# Editing a nanobody against a Nocardia DNA-binding protein

The target was a sigma factor-like helix-turn-helix DNA-binding protein from Nocardia.

Target sequence: MTRRYSGSRDAGNAAPVRRGGGAPIPNRLGYLGRAGEKAQGWQVSTPGIETLNAAARGERDALAEVARAIQRFAVPYCRARLRGDCGFRAADTVATQVCLDVLAGLFRNGAGSLPFLEVVYPATASRVDEAIRGPHAPGPPRSRPLMQSLCGLERETLLLRVVVGLTSQQTGHALGLSAPEVQRYAHRALNRLRKEMT

Starting nanobody, numbered sequentially along the chain: QVQLVESGGGLVQAGGSLRLSCAASGFTGSIIIIYWYRQAPGKEREWVAAIIAGSGVTRYADSVKGRFTISRDNAKNTVYLQMNSLKPEDTAVYYCNVQALSRTASSYDYWGQGTQVTVSA

Predicted structure:
Amino acid sequence: MTRRYSGSRDAGNAAPVRRGGGAPIPNRLGYLGRAGEKAQGWQVSTPGIETLNAAARGERDALAEVARAIQRFAVPYCRARLRGDCGFRAADTVATQVCLDVLAGLFRNGAGSLPFLEVVYPATASRVDEAIRGPHAPGPPRSRPLMQSLCGLERETLLLRVVVGLTSQQTGHALGLSAPEVQRYAHRALNRLRKEMT
Amino acid sequence: QVQLVESGGGLVQAGGSLRLSCAASGFTGSIIIIYWYRQAPGKEREWVAAIIAGSGVTRYADSVKGRFTISRDNAKNTVYLQMNSLKPEDTAVYYCNVQALSRTASSYDYWGQGTQVTVSA
């Protein structure tokens, strides 16, 4: 399944997702104990260069696939960074703005030479940072004390690995780190959070 | 409840102009991209133009570049296709298509019923 789609469910019109419920849904659970299983069965799918080039030319199915891929990254990232007293409304607005920015960039500049996550992550983080620093900065989130113990790379690594669900390799592409460096930052982040929870 | 209504089609001589409109209503998600497509008799539906919501950045099929302009009224949820220097090969039913996203990153798109454009030699 195959994602649910509002409106028409005709795969010929808009459906980028797999066919009905035959394929198992990847297990993206909140527990992090089975990294090997995540690396093998749960890779977050990103658009390839052929799809990105088709999207840059304005092709509808490619644009739809790219928009969904951007939102699979941006929505959980923004929600983790921008929680206000009224739920996720501000975070979801920022995630939509990121999607529009990246798509506009594809139209202006083409797919370029950078991998998808090296484009989407900075676009998302920049918009989130702007929202945090703006004159209407939200108050501290309820989980703020725990995340305050993390340095920038520890926080970002944990967000990408756990909240977004990227592999160590994909996280490395987004952050400019090797997969071993990602593992080390993730390990340090988890140890620091465990200590703070006692 | 989602409605896309195209209008502005008609019969025009080669070299003439038409302006198509697509009025959109009833959306609950965020509109991301609006497209014009066309379908000539006996042929597959083909993409004509696209516009990104917000930024207004556009793309065109090669066959219409320089002759057609897609635009959007920010206040009205209405998209236009200005068609100049029309040729007989532009004869087709023109369709508006909107891609929108839900808050859960589900995507959906909607098609209008189309408006006929006929360009005589």
């Amino acid at each position: 399944m195959t994602r649910r789609y509002s409106g028409s469910r005709d795969a010929g019109n808009a459906a980028p997702v797999r066919r009905g419920g035959g394929a198992p849904i990847p297990n993206r659970l909140g527990y992090l104990g089975r990294a090997g299983e995540k690396a093998q069965g749960w890779q977050v799918s990103t658009p390839g260069i052929e799809t990105l080039n088709a999207a840059a030319r304005g092709e509808r199915d490619a644009l739809a696939e790219v928009a969904r891929a951007i939102q699979r990254f941006a929505v959980p990232y923004c929600r983790a960074r921008l929680r206000g007293d009224c739920g996720f409304r501000a975070a979801d607005t920022v995630a939509t703005q990121v999607c529009l920015d990246v798509l506009a960039g594809l139209f202006r500049n083409g797919a370029g030479s950078l991998p998808f996550l090296e484009v989407v992550y900075p676009a998302t983080a920049s918009r989130v940072d702007e929202a945090i620093r703006g004159p209407h900065a939200p108050g501290p989130p309820r989980s703020r004390p725990l995340m305050q113990s993390l340095c920038g790379l520890e926080r970002e690594t944990l967000l990408l690995r756990v909240v977004v669900g990227l592999t160590s390799q994909q996280t490395g592409h987004a952050l400019g780190l090797s997969a071993p460096e990602v593992q080390r930052y993730a390990h340090r982040a988890l140890n620091r959070l465990r200590k703070e929870m006692t | 409840q989602v409605q896309l209504v195209e209008s502005g089609g008609g019969l025009v001589q080669a070299g003439g102009s038409l302006r198509l409109s697509c009025a959109a209503s009833g959306f609950t998600g965020s509109i991301i991209i609006i497209y014009w497509y066309r379908q000539a008799p006996g042929k597959e539906r083909e993409w004509v133009a696209a516009i990104i919501a917000g930024s207004g950045v556009t793309r065109y099929a090669d066959s219409v570049k320089g002759r057609f302009t897609i635009s959007r009224d920010n206040a009205k949820n209405t998209v236009y296709l200005q068609m100049n220097s029309l040729k007989p090969e532009d004869t087709a039913v023109y369709y508006c298509n909107v891609q929108a996203l839900s808050r859960t990153a589900s995507s959906y798109d909607y098609w209008g019923q189309g408006t006929q454009v006929t360009v005589s030699a």

All structures and binding effects here were computed, not measured, and may be mistaken.

1. The first design made the edit L101A in the binder's CDR3, where the leucine rested against target Q71. Relative to the parent sequence (the best so far, here the starting nanobody), it was predicted to weaken binding. No reliable pose emerged, but alanine was probably too short to fill the space beside the target helix.

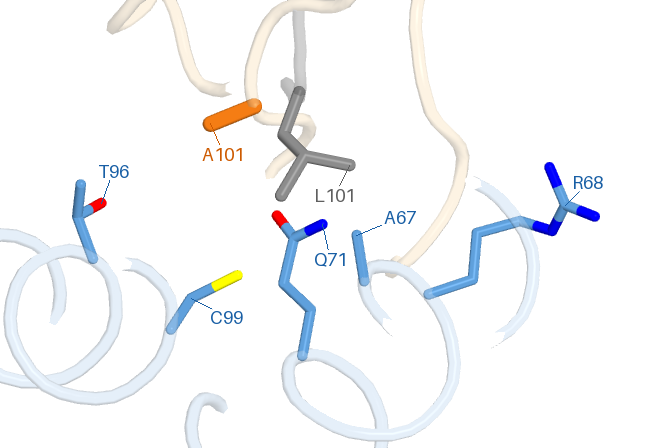
L101A near target A67, R68 and Q71, with the old side chain gray, the new one orange and target residues blue. Dashes in these pictures mark polar contacts in a single prediction; a bond that most other predictions lack is treated as absent in the text.

2. Y110F removed the hydroxyl from a CDR3 tyrosine that had no consistent contact with the target. The edit was predicted to be harmless but no help, and was not kept. The phenylalanine touched target R4, a contact that apparently added little.

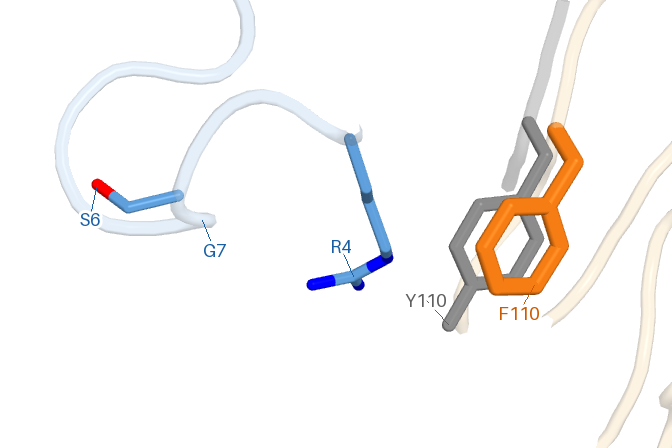
Y110F with target R4, S6 and G7.

3. R59W replaced a CDR2 arginine that hydrogen-bonded to the backbone of target A56 and F107 and lay against target R57 and F107. Binding was predicted to weaken greatly, and the variant could not be placed with confidence. A rigid indole probably could not reproduce the way arginine's long arm and guanidinium group bridged separate stretches of backbone.

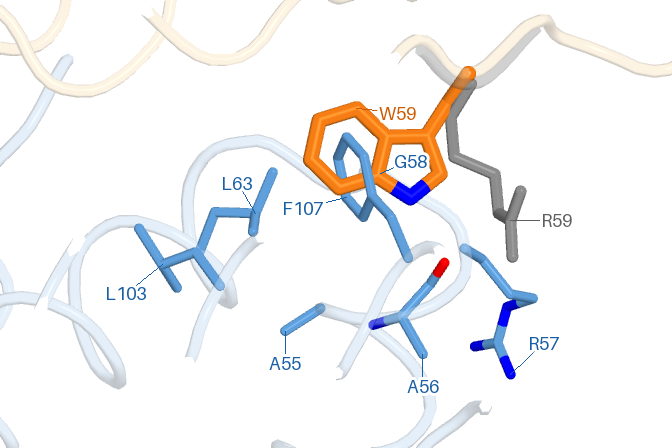
R59W laid onto the parent's pose, near target A56, R57 and F107.

4. L101N put a polar amide in place of the CDR3 leucine beside target Q71. This was predicted to be harmful, and the pose was uncertain. Together with the alanine result, it suggested that the site favored a sizeable nonpolar side chain, even next to a polar target residue.

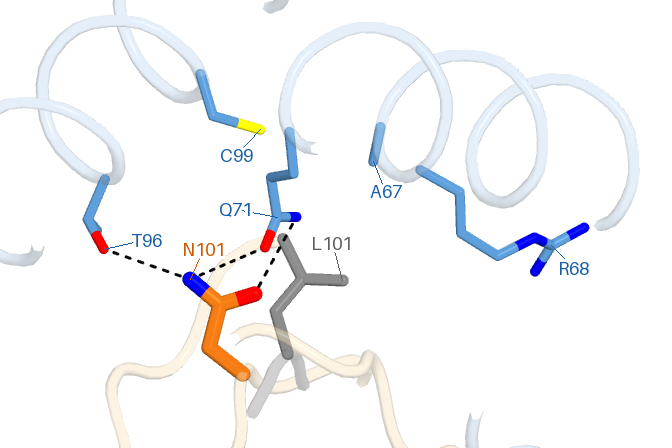
L101N near target A67, R68 and Q71.

5. V57A trimmed a CDR2 valine that touched target A104, F107 and R108. The edit was predicted to strengthen binding, and this design became the parent sequence. Alanine still met A104 and F107, while the R108 contact lapsed, as did that of binder W47 with target G58. Lost contacts did not explain the gain, though valine's branch near the backbone may have fitted awkwardly against the helix.

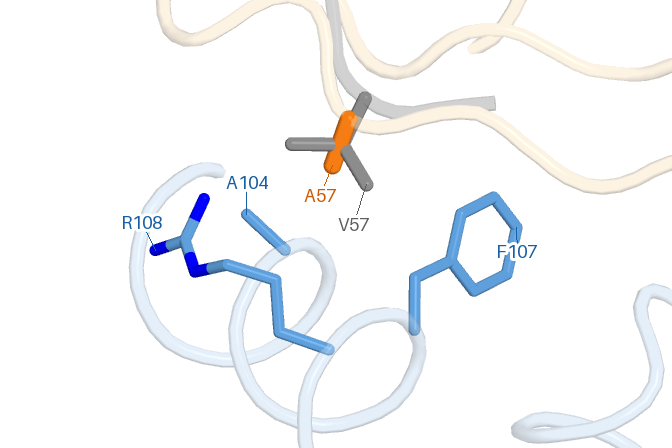
V57A with target A104, F107 and R108.

6. Y108R added a positive charge in CDR3, replacing a tyrosine with no stable target contact. The prediction was for weaker binding. The arginine found no steady partner either, so contacts gave no explanation. The tyrosine may have supported the loop, or the charge may have suited this arginine-rich target poorly.

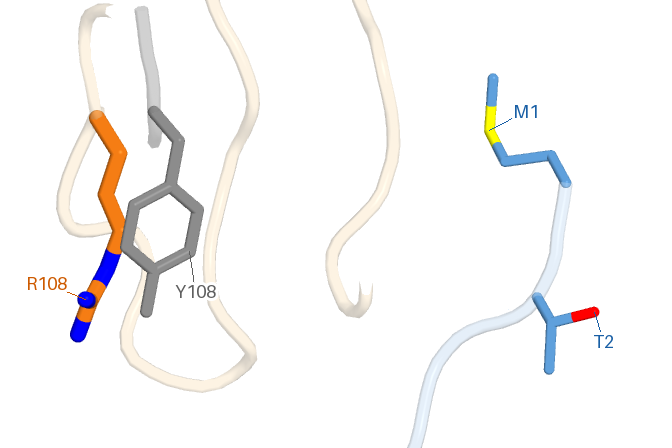
Y108R with target M1 and T2.

7. R103P changed a CDR3 arginine that only grazed target R79 and D92. It was predicted to strengthen binding greatly and was carried forward. The proline settled against D92, while binder L101 gained contact with target A67 and binder A105 with target R68. Proline restricts the backbone, so it may have held the loop in a shape that fitted the target. Removing a positive charge near R79 could also have helped.

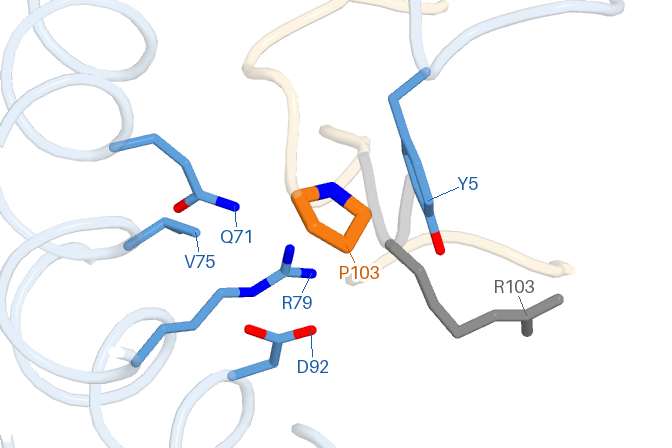
R103P with the old binder laid onto the new pose, near target R79 and D92.

8. I33V+L101I changed a CDR1 isoleucine touching target L63 and L103, and the CDR3 leucine now touching target A67, R68 and Q71. The pair was predicted to be helpful and joined the parent sequence. Binder I101 kept the leucine's partners. Binder V33 kept only L63, but its neighbor I32 reached target L103. Hydrogen bonds appeared from binder S55 to target R108 and from binder Q99 to the backbone of target R60. The reshaped side chains may have seated the nanobody better, though neither edit could be credited alone.

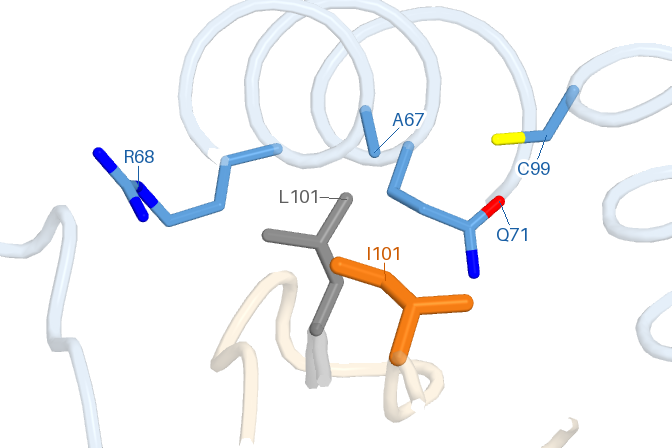
L101I with target A67, R68, Q71 and C99.

9. I32D+P103Y replaced the CDR1 isoleucine lying on target L100 and L103, and the CDR3 proline against target D92. This design was predicted to be very harmful, and it yielded no trustworthy pose. Burying a carboxylate against leucines would be costly, and losing proline could have loosened the loop. Either or both might have been responsible.

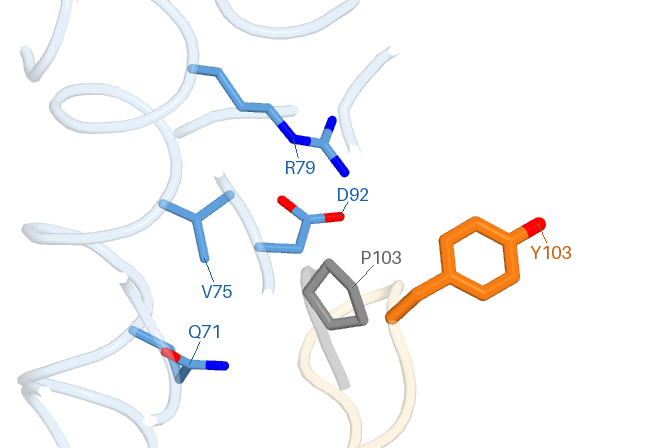
P103Y laid onto the parent's pose, near target V75, R79 and D92.

10. S107Y enlarged a CDR3 serine that touched and hydrogen-bonded to target R68. Predicted binding stayed about the same, as did the choice of parent. The ring spread over target A64, A67 and R68 without that hydrogen bond. Binder Y35 traded target L63 for G58, binder P103 reached target V75, and binder S30 lost its hydrogen bond to target T96. Gains and losses seemed to cancel.

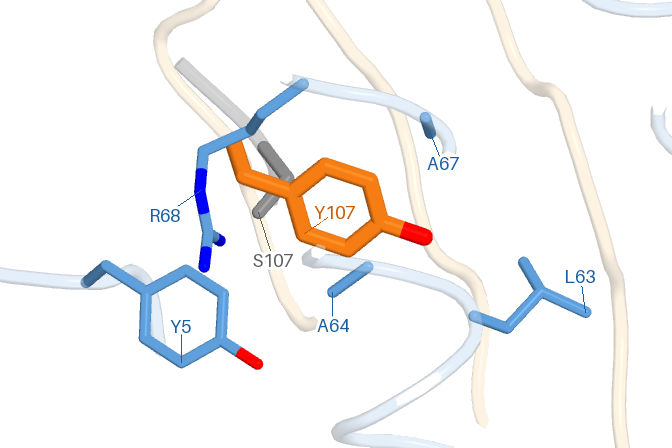
S107Y with target A64, A67 and R68.

11. I32L+P103F revisited the binder isoleucine on target L100 and L103 and the binder proline on target D92. Together the edits were predicted to weaken binding. The leucine kept both partners and added target C99, and the phenylalanine still met D92, but the backbone of binder S102 lost its hydrogen bond to target Q71. That loss fitted the idea that proline organized CDR3, although the leucine's effect could not be separated.

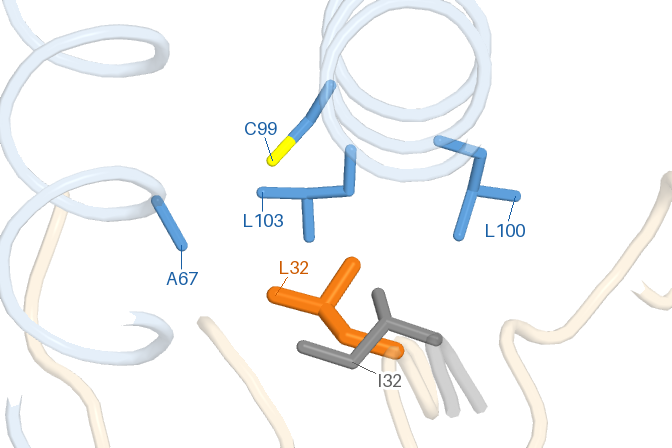
I32L with target C99, L100 and L103.

12. D109L swapped a CDR3 aspartate, which formed a salt bridge with target R60, for an uncharged residue of similar size. A large loss of binding was predicted. The leucine hardly reached R60 and the pose shifted, separating binder V33 from target L63 and breaking the hydrogen bonds of binder S30 and S55 to target T96 and R108, respectively. The salt bridge had probably anchored the wider interface.

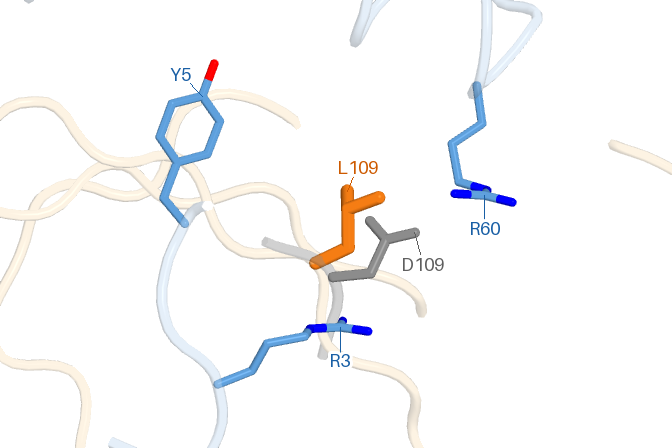
D109L with target R3, Y5 and R60.

13. A57E introduced an acid in CDR2, where the alanine by now touched target A104, F107 and R108. It was predicted to be harmless, without enough benefit to be kept. Glutamate retained those contacts and formed a salt bridge with R108, but binder S55 lost its hydrogen bond to that arginine, perhaps offsetting the gain. Glutamate is larger than valine but unbranched near the backbone, so shape may have mattered more than size here.

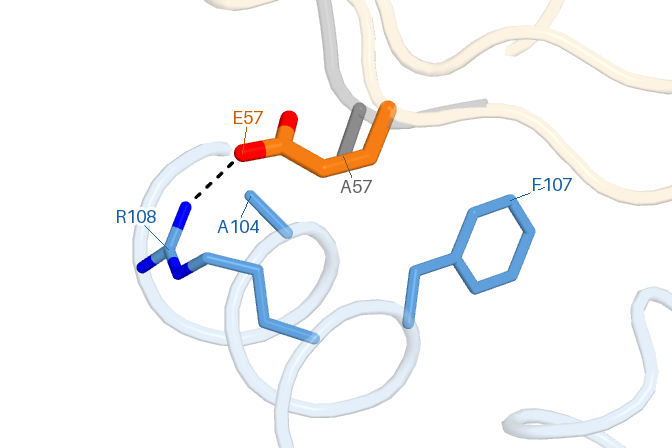
A57E with target A104, F107 and R108.

14. S107W placed an indole where the CDR3 serine hydrogen-bonded to target R68. The edit was predicted to leave binding essentially unchanged and was set aside. Like tyrosine, tryptophan covered target A64, A67 and R68, and binder Y35 again exchanged target L63 for G58. Binder I32 also lost target L103. The site apparently had room for a ring, but at a cost to neighboring contacts.

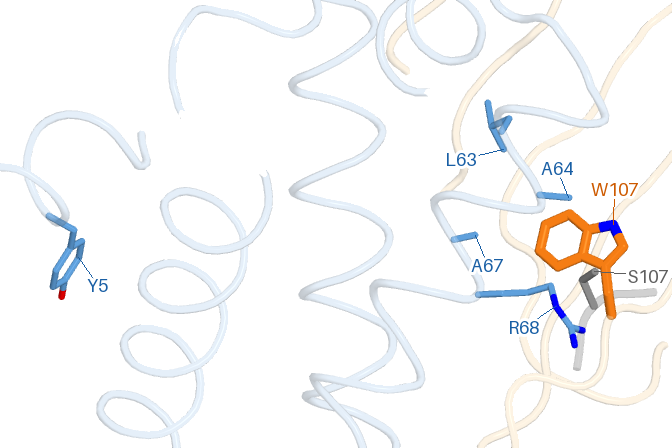
S107W with target A64, A67 and R68.

15. A53W enlarged a CDR2 alanine that sat against target L100. Its predicted effect was neutral, so the parent sequence stood. The tryptophan only brushed L100, while binder S30 lost target T96 and binder Y35 lost target L63. The extra bulk seemed to find no pocket to fill.

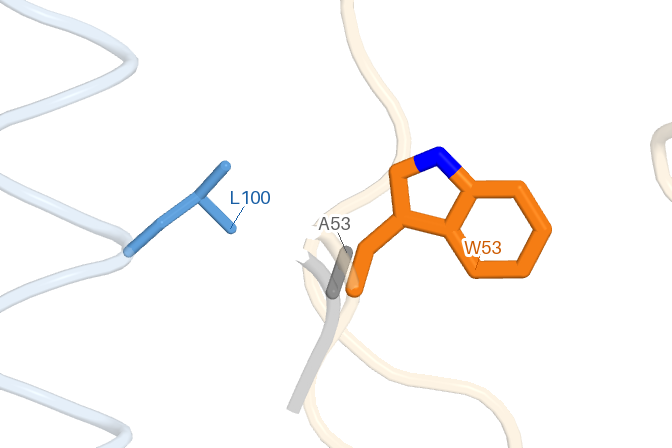
A53W with target L100.

16. S55T added a methyl group to the CDR2 serine that hydrogen-bonded to target R108. This was predicted to be harmless but no improvement, and was not adopted. Threonine made only glancing contact with target A104 and R108, suggesting that the lost hydrogen bond had contributed little.

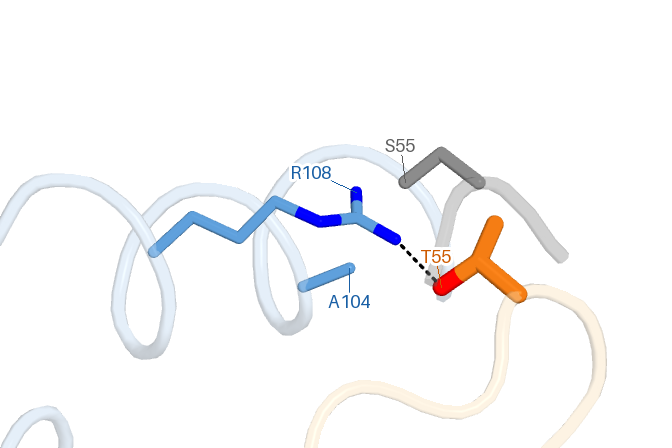
S55T with target A104 and R108.

The best overall was design 8, carrying I33V+V57A+L101I+R103P. It had a confidently modelled interface and was predicted to bind far more strongly than the starting nanobody.

Final sequence: QVQLVESGGGLVQAGGSLRLSCAASGFTGSIIVIYWYRQAPGKEREWVAAIIAGSGATRYADSVKGRFTISRDNAKNTVYLQMNSLKPEDTAVYYCNVQAISPTASSYDYWGQGTQVTVSA

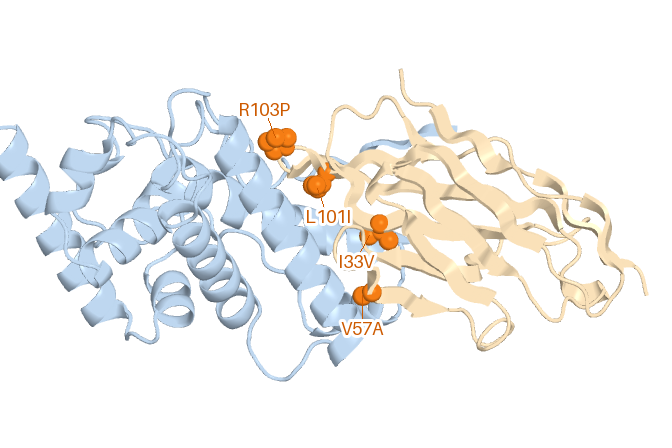
The final complex, with the target pale blue, the binder pale orange and side chains that differ from the start as orange spheres.

The predictions favored a binder with polar anchors around a nonpolar patch. Binder R59 gripped the backbone of target A56 and F107, and binder D109 paired with target R60, pointing to arginine at the first position and an acid at the second. Between them, aliphatic residues at binder positions 32, 33, 50 and 52 covered target L63, L100, L103 and F107, with alanine preferred over valine at binder position 57.

In CDR3, the predictions favored a sizeable aliphatic residue at 101, against target A67, R68 and Q71, and proline at 103, beside target D92. They argued against nonpolar replacements of the anchors, alanine or asparagine at binder 101, and arginine at binder 108. Aspartate at binder 32 and aromatics at binder 103 also looked unfavorable, though these were tested only in paired edits. Bulky rings at binder 53 or 107 and a salt bridge to target R108 were tolerated but brought no predicted gain.